# Fitting an antibody to a YebG family protein

A methionine on a strand is the landmark of this site on a YebG family protein from Gammaproteobacteria. The site also takes in a short stretch of loop and helices bearing aromatic, aliphatic and acidic side chains.

Target sequence: MAVEVQYRVVRNGIEKMTFTNKKEADAYDRLLDLAEHIETVLEQAPVSLNEQDREALALFLAQHQAELSGPKKTPARKAAKTAPEAAKAVA

Starting antibody Fv: VH: QVQLVQSGAEVKKPGASVKVSCKASGYYFGVYNINWVRQAPGQGLEWMGDIHPVIDHAQYDKKFQGRVTMTRDTSISTAYMELSRLRSDDTAVYYCARDNRLSPRAGGFDVWGQGTTVTVSS VL: DIQMTQSPSFLSASVGDRVTITCRASQGIKNLLAWYQQKPEKAPKRLIYAGSNLDSGVPSRFSGSGSGTEFTLTISSLQPEDFATYYCQQHYTTQITFGQGTKLEIK

The two are predicted to dock like this:
Amino acid sequence: MAVEVQYRVVRNGIEKMTFTNKKEADAYDRLLDLAEHIETVLEQAPVSLNEQDREALALFLAQHQAELSGPKKTPARKAAKTAPEAAKAVA
Amino acid sequence: QVQLVQSGAEVKKPGASVKVSCKASGYYFGVYNINWVRQAPGQGLEWMGDIHPVIDHAQYDKKFQGRVTMTRDTSISTAYMELSRLRSDDTAVYYCARDNRLSPRAGGFDVWGQGTTVTVSS
Amino acid sequence: DIQMTQSPSFLSASVGDRVTITCRASQGIKNLLAWYQQKPEKAPKRLIYAGSNLDSGVPSRFSGSGSGTEFTLTISSLQPEDFATYYCQQHYTTQITFGQGTKLEIK
């Protein structure tokens, strides 16, 4: 019988998935970490989400993280300089 | 409406393979694992394995290791289960079911397909 | 693998009766157990998850209790539509296992 190695990803005592490749397990673990973080942020969202929808949205956003980090960086649209605003509204 | 809709009934001879499809709708396919469960006539439920649709990672019950392959096509929100080297005792109804993967308490299988009857006979 | 053993395998009862089905795990699974109802020629339907949480749309006459290795599904007042086979399932490990089932007949 050959030796078999498995990597288990666990959350709150529940096994989520097992892998035979450590890099895949670590990548999945990081995905779940990100999804859990996004879920806590979504608790503050200005829309009403039930728990299941919040969890699903969090994982969706985690899975699409690269798209959220944005396309390319080129346009230097300096948002910092647009703050001229409130002062003008007073005039 | 959340649904899992499976392909139609199959009749196969011993030694052949069968591939059953499970098309998801009404939710984001990448959020839930798809499990495959079979039930021989008059028998209980037997878990075969599952697949994570985004990371394309499957795990199988030891009984089926080496004969089953679970795959998916995210572009059409469809999971597949292929069982090879069929025997007469593989005659069963094959179900797909999703698990609530994101729940901290993991809840088992909340949505099931309608089942696909596979009959293996000489 | 975690073995799940249900008892009884077969149960006959009358409308209005209180029915209890038990499920025993071969090792501790915390509260990570689900209960399913399956009617003839239909897919299973989840009733209870995480030991005691009622699924949406499931009548309140159904309840689940237990933790560790011993779990109970109770139907407080049996109705004619409750005639079915019931399965428990542990979701503590990624190697999912079901109990062998309990067939409930209405007298």
């Amino acid at each position: 019988m050959a030796v078999e190695v498995q990597y288990r990803v666990v959350r709150n005592g529940i096994e989520k998935m097992t892998f035979t490749n450590k890099k895949e397990a670590d990548a999945y673990d990081r995905l779940l970490d990100l999804a859990e973080h996004i879920e806590t942020v979504l608790e503050q969202a200005p829309v009403s989400l039930n728990e299941q929808d919040r969890e699903a949205l969090a994982l969706f956003l985690a899975q699409h993280q690269a798209e959220l980090s944005g396309p390319k960086k080129t346009p230097a649209r300096k948002a910092a300089k647009t703050a001229p605003e409130a002062a003008k509204a007073v005039a | 409406q959340v649904q899992l809709v499976q392909s139609g009934a199959e009749v196969k001879k011993p030694g052949a393979s069968v591939k059953v499809s499970c098309k998801a709708s009404g939710y984001y396919f990448g959020v839930y694992n798809i499990n495959w469960v079979r039930q021989a006539p008059g028998q209980g439920l037997e878990w075969m394995g599952d697949i994570h649709p985004v990371i394309d990672h499957a795990q199988y019950d030891k009984k089926f290791q080496g004969r089953v392959t679970m795959t998916r096509d995210t572009s059409i929100s469809t999971a597949y289960m292929e069982l090879s080297r069929l025997r007469s005792d593989d005659t069963a109804v094959y179900y797909c079911a999703r698990d609530n993967r994101l729940s901290p308490r993991a809840g088992g299988f909340d949505v099931w397909g309608q089942g696909t009857t596979v009959t293996v006979s000489s | 693998d975690i073995q799940m053993t249900q008892s009884p395998s077969f149960l006959s009862a009358s409308v209005g009766d209180r029915v209890t089905i038990t499920c025993r795990a071969s090792q501790g699974i915390k509260n990570l157990l689900a209960w399913y109802q399956q009617k003839p020629e239909k897919a299973p339907k989840r009733l209870i998850y995480a030991g005691s949480n009622l699924d949406s749309g499931v009548p309140s006459r159904f309840s689940g209790s237990g933790s560790g290795t011993e779990f109970t599904l109770t139907i407080s007042s049996l109705q004619p539509e409750d005639f079915a086979t019931y399965y428990c399932q542990q979701h503590y490990t990624t190697q999912i296992t079901f109990g062998q089932g309990t067939k409930l007949e209405i007298k």

All structures and binding changes here are computed predictions, not measurements. Numbering runs sequentially along each chain. Antibody residues are marked heavy or light, and all others belong to the target. Each round is compared with the parent sequence, the best design up to that point.

## The strand and the helix around Phe60

What happens when heavy G30D, heavy H57D and light T94K add charges together? The backbone of heavy Gly30 hydrogen-bonds to Gln63, while heavy His57 rests on Met17 and Phe19 and bonds to the Thr18 backbone. Light Thr94 hydrogen-bonds to Glu15 and also touches Lys16 and Met17.

The combination is predicted to weaken binding. The variant cannot be placed reliably on the target, so its contacts offer no explanation and no single edit can be blamed.

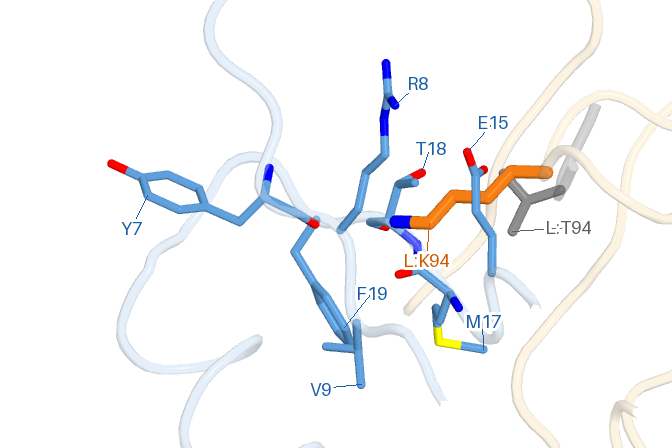
Light T94K is laid onto the parent's pose near target Glu15, Met17 and Thr18, with the old side chain gray, the new one orange and target residues blue. These views use one predicted model apiece and draw its polar contacts as dashes; the text counts only contacts that most of the models share.

How do heavy Y28W and heavy H57K fare, given that heavy Tyr28 lies against Phe60 and His64, and heavy His57 along the strand?

Predicted binding stays about level, and the parent sequence stands. The tryptophan keeps the helix contacts and adds Gln63. The lysine forms a salt bridge with Glu24 but gives up Phe19 and Thr18, so gains and losses may cancel.

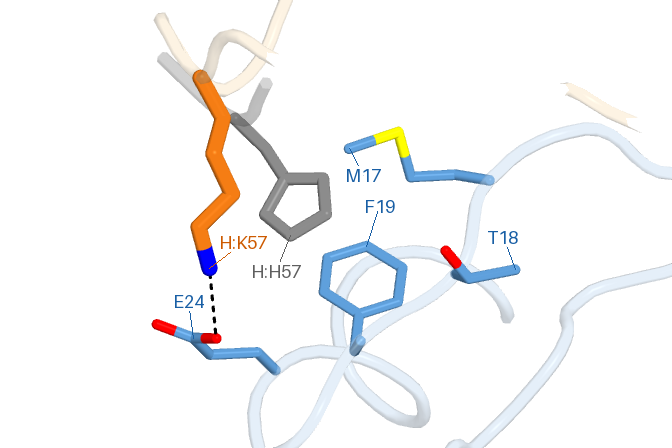
Heavy H57K is shown with target Met17, Thr18, Phe19 and Glu24.

## Heavy CDR3 and its neighboring loops

What follows from heavy R101Y and heavy L102V, where the arginine's backbone bonds to Lys16 and the leucine touches Leu59?

The modelled interface is about as good as before, and neither edit is kept. The tyrosine leans on Lys16, while the shorter valine finds no consistent partner. Backbone hydrogen bonds to Lys16 also disappear, and the contacts do not explain why this costs so little.

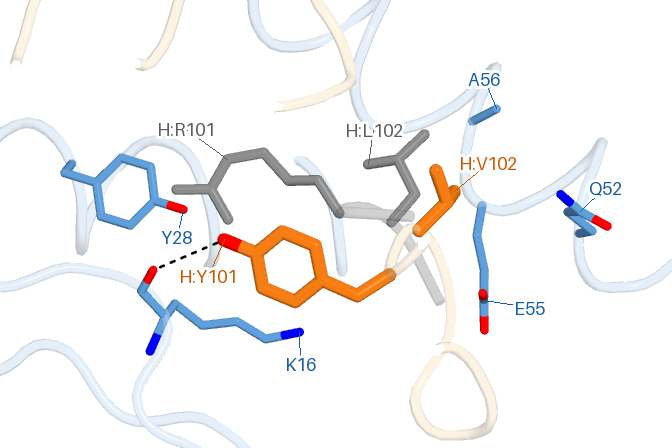
Heavy R101Y and L102V appear near target Lys16, Tyr28 and Glu55, with the old binder laid onto the new pose.

What about heavy I55V, N100R and P104T? Heavy Ile55 sits against Phe19 and target Tyr28, heavy Asn100 grazes Gln52, and heavy Pro104 only brushes Asn12, Ile14 and Glu55.

Predicted binding is essentially unchanged, so the edits are dropped. The arginine meets Gln52 and forms a salt bridge with Glu55, but the valine hardly reaches Phe19 and the threonine stays peripheral. Lost hydrophobic contact may offset the new charge pair.

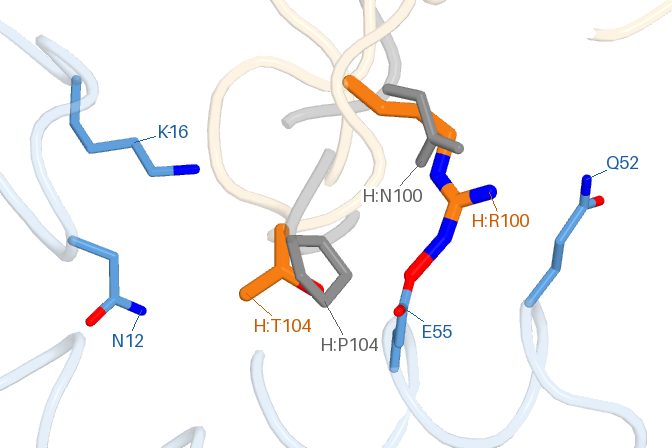
Heavy P104T and N100R are shown with target Asn12, Lys16, Gln52 and Glu55.

How does the design respond to heavy Y28K and light T93H, which replace the ring against Phe60 and His64 and a threonine touching Glu15?

The result is a predicted loss. No dependable bound arrangement emerges, so removal of the aromatic ring is only a possible cause.

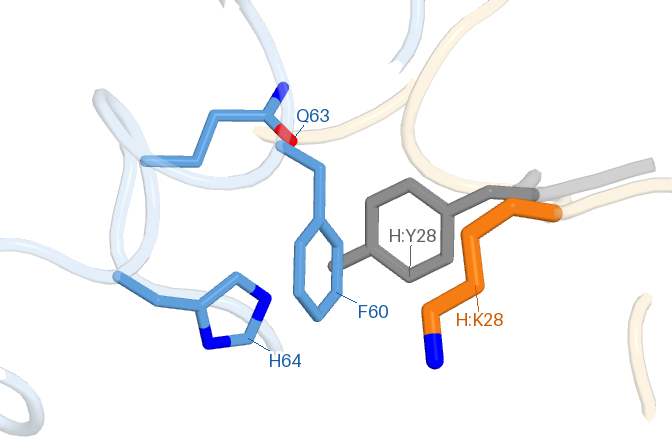
Heavy Y28K is shown with target Phe60, Gln63 and His64.

What if heavy V31P accompanies heavy R101Y? The valine touches Ala56 and Leu59, and the arginine bonds to Lys16 through its backbone.

Binding is predicted to stay much the same, and the parent sequence remains. Proline keeps the valine's partners, while tyrosine retains the backbone bond and reaches target Leu32. Heavy Gly30 and heavy Ser103 lose hydrogen bonds, perhaps balancing the added contacts.

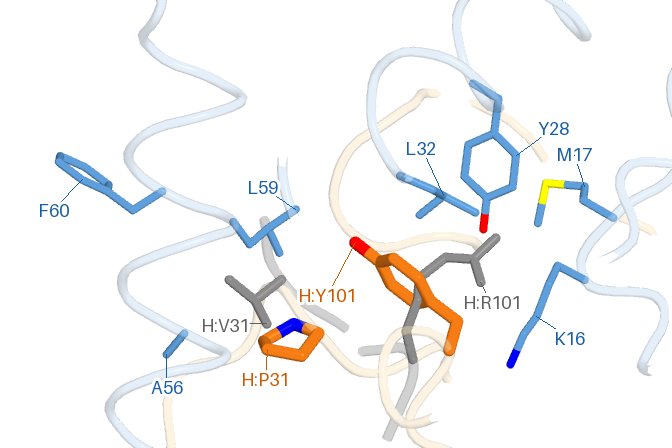
Heavy R101Y and V31P appear with target Lys16, Leu32, Ala56 and Leu59.

Where do heavy V31L and heavy P104R lead, with the valine on Ala56 and Leu59 and the proline just skimming Asn12, Ile14 and Glu55?

This variant is predicted to bind more tightly and becomes the parent sequence. Leucine keeps the same partners. Arginine forms salt bridges with Glu39, Glu51 and Glu55, and its backbone bonds to Glu55. A long, positive side chain in this acidic cluster is the likely benefit, although the edits are not tested separately.

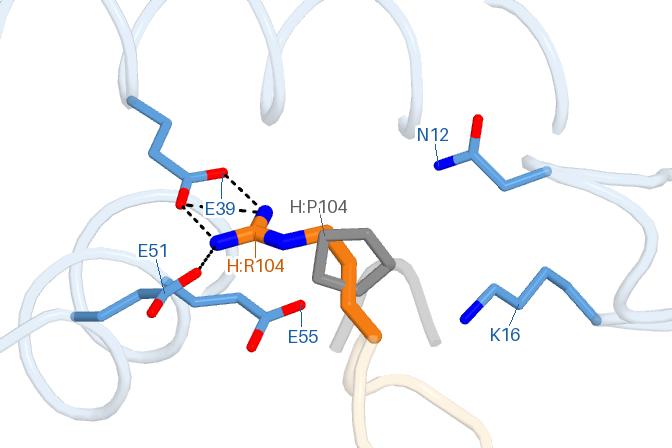
Heavy P104R is shown with target Glu39, Glu51 and Glu55.

What comes of heavy Y28R and heavy V54E? The tyrosine touches Phe60 and His64, now with a hydrogen bond to the latter, and the valine rests on Gln63.

The modelled interface deteriorates. Glutamate still meets Gln63, but arginine keeps only Phe60, and heavy Leu31 loses Ala56. Together with the tryptophan and lysine rounds, this suggests that heavy position 28 prefers a ring, which can lie broadly against the target's own rings.

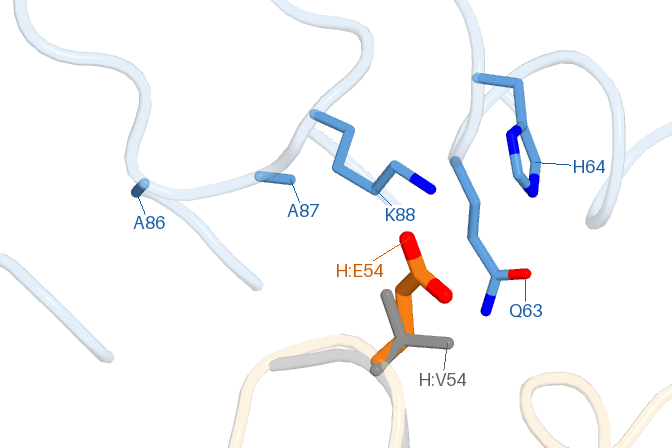
Heavy V54E is shown with target Gln63 and His64.

## Around Met17 and light CDR3

What do heavy N33F and light Y92F do? The asparagine makes only glancing contact with Lys16 and Met17, as the tyrosine does with Gly13 and Glu15.

They bring a predicted gain, and both are carried forward. Heavy Phe33 settles against Met17, while light Phe92 remains loosely engaged. Aromatic rings pair well with methionine's polarizable sulfur, which may explain the result, though neither edit is isolated.

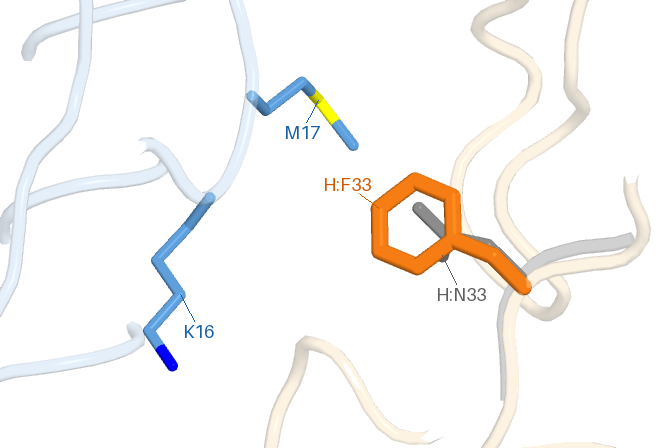
Heavy N33F appears beside target Lys16 and Met17.

How do heavy R105Y and light T94V compare with their parent? The arginine touches Gln52, while the threonine hydrogen-bonds to Glu15 and Thr18 and lies against Met17.

The modelled interface improves, and both edits stay. Tyrosine spreads across Glu51, Gln52 and Glu55 and hydrogen-bonds to Glu51, which loses its salt bridge to heavy Arg104. Valine keeps the backbone bond to Glu15 and fits against Glu15, Met17 and Thr18. Broader packing plausibly outweighs the lost polar contacts.

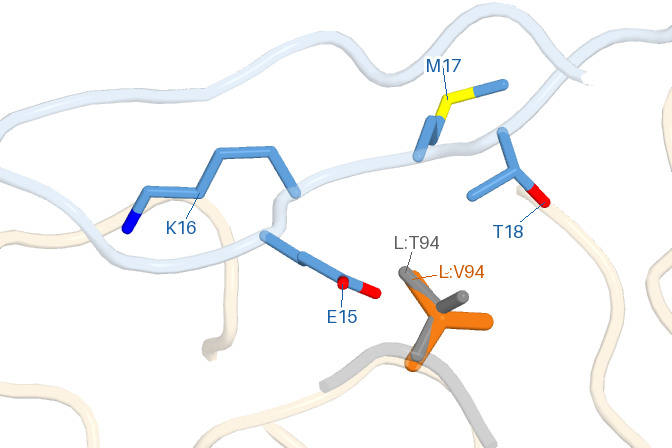
Light T94V is shown with target Glu15, Lys16, Met17 and Thr18.

What is the effect of heavy H52W with light V94Q? The histidine touches Met17 and hydrogen-bonds to target Tyr28, and the valine sits on Glu15, Met17 and Thr18.

A large predicted loss follows. Tryptophan contacts target Tyr28 and target Leu31 but loses Met17 and the hydrogen bond, while glutamine only grazes Thr18. Both positions let go of the strand, possibly because the larger side chains do not fit there.

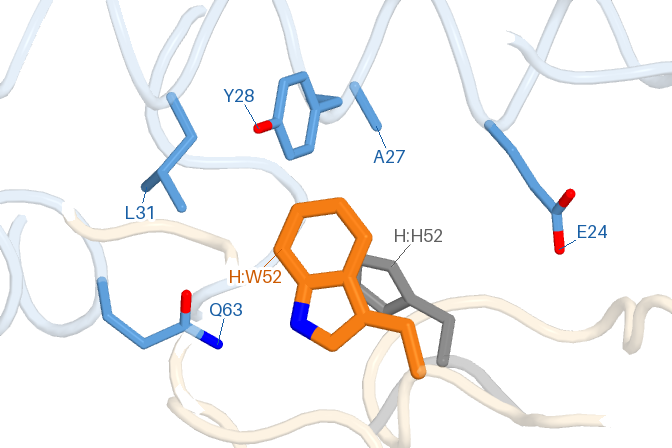
Heavy H52W appears near target Glu24, Ala27, Tyr28 and Leu31, with the old binder laid onto the new pose.

And heavy H57N, heavy A106D and light K30Q? The histidine touches Met17 and Phe19 and bonds to the Thr18 backbone, the alanine has no lasting partner, and the lysine bonds to the Asn12 backbone.

Together they are predicted to strengthen binding, and all join the parent sequence. Asparagine keeps Met17 and the Thr18 bond, while heavy Ile55 picks up Phe19. Glutamine preserves the Asn12 bond, and aspartate makes no regular target contact. These modest shifts do not clearly explain the gain.

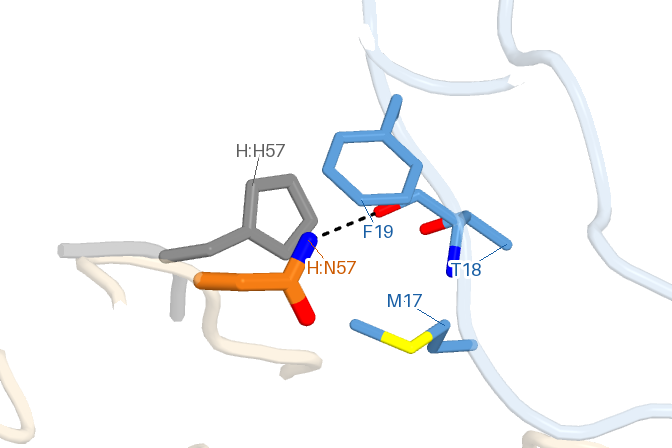
Heavy H57N is shown with target Met17, Thr18 and Phe19.

## The Glu55 helix and the strand

What happens with heavy L31W and heavy N57E, where the leucine touches Ala56 and Leu59 and the asparagine holds Met17 and the Thr18 backbone?

The variant is predicted to bind far more weakly. Tryptophan adds Glu55 to the leucine's partners. Glutamate touches Met17 and Phe19 but loses the Thr18 bond and sits close to Glu24. Charge repulsion is a plausible cause, consistent with the earlier aspartate round, though tryptophan's bulk may contribute.

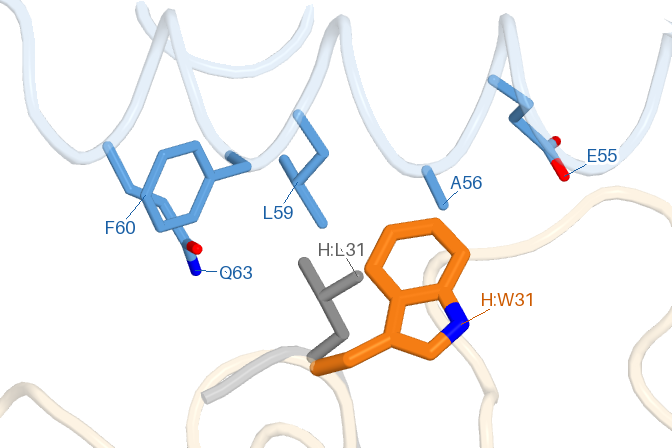
Heavy L31W appears with target Glu55, Ala56, Leu59 and Phe60.

How do heavy R104K and light F92Q fare? The arginine pairs with Glu39 and Glu55, and the phenylalanine now touches Gly13 and Ile14, with a backbone-to-backbone bond to Glu15.

Predicted binding holds steady, so the parent sequence is retained. Lysine preserves the salt bridges, while glutamine keeps the Glu15 bond and adds one to the Gly13 backbone. Positive charge and reach seem to matter more than arginine itself.

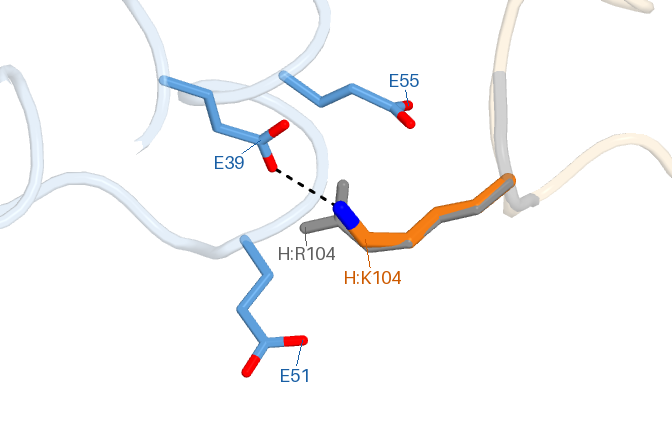
Heavy R104K is shown with target Glu39, Glu51 and Glu55.

What results from heavy N57Y and light V94R, when both old residues touch Met17 and Thr18 and the valine's backbone bonds to Glu15?

The pair is predicted to weaken binding and is set aside. Tyrosine touches Met17 and Phe19 but bonds to the backbone of Thr20 instead of Thr18. Arginine still meets Glu15 and Met17, yet both it and light Phe92 lose their backbone bonds to Glu15. The larger side chains may push the loops out of alignment with the strand.

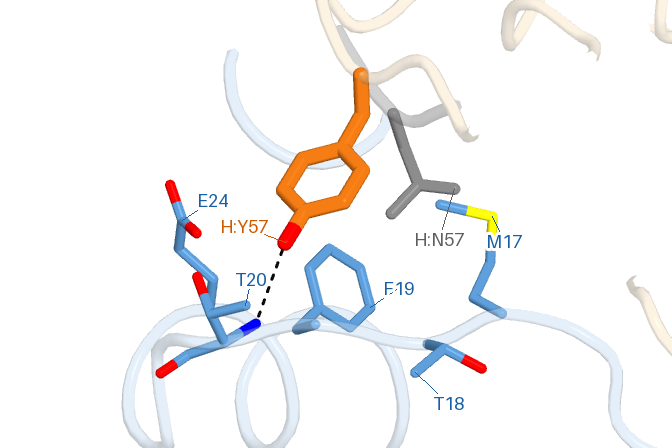
Heavy N57Y appears with target Met17, Thr18, Phe19 and Thr20.

## The whole interface

The best design carries heavy V31L, N33F, H57N, P104R, R105Y and A106D, with light K30Q, Y92F and T94V. It is predicted to bind far more tightly than the starting antibody, and its interface is modelled with confidence.

Its sequence: VH: QVQLVQSGAEVKKPGASVKVSCKASGYYFGLYFINWVRQAPGQGLEWMGDIHPVIDNAQYDKKFQGRVTMTRDTSISTAYMELSRLRSDDTAVYYCARDNRLSRYDGGFDVWGQGTTVTVSS VL: DIQMTQSPSFLSASVGDRVTITCRASQGIQNLLAWYQQKPEKAPKRLIYAGSNLDSGVPSRFSGSGSGTEFTLTISSLQPEDFATYYCQQHFTVQITFGQGTKLEIK

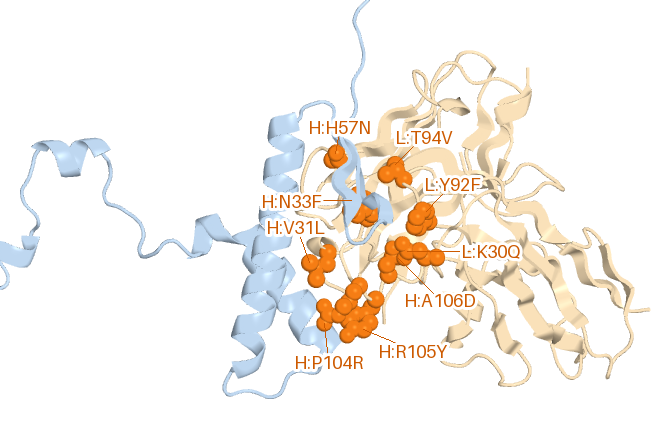
The final complex shows the target in pale blue and the binder in pale orange, with side chains that differ from the start as orange spheres.

Because edits come in groups, the preferences at each position are inferences. Along the strand, the predictions favor surrounding Met17 with an aromatic ring at heavy 33, histidine at heavy 52, a compact neutral hydrogen-bonding residue at heavy 57 and a small branched one at light 94. Light CDR3 keeps its backbone bonds to Glu15.

On the helices, they favor a long positive side chain at heavy 104 for Glu39 and Glu55, tyrosine at heavy 105, a ring at heavy 28 against Phe60 and a medium hydrophobic residue at heavy 31. They disfavor acids at heavy 57, positive charge at heavy 28, tryptophan at heavy 31 or 52, and long polar side chains at light 94.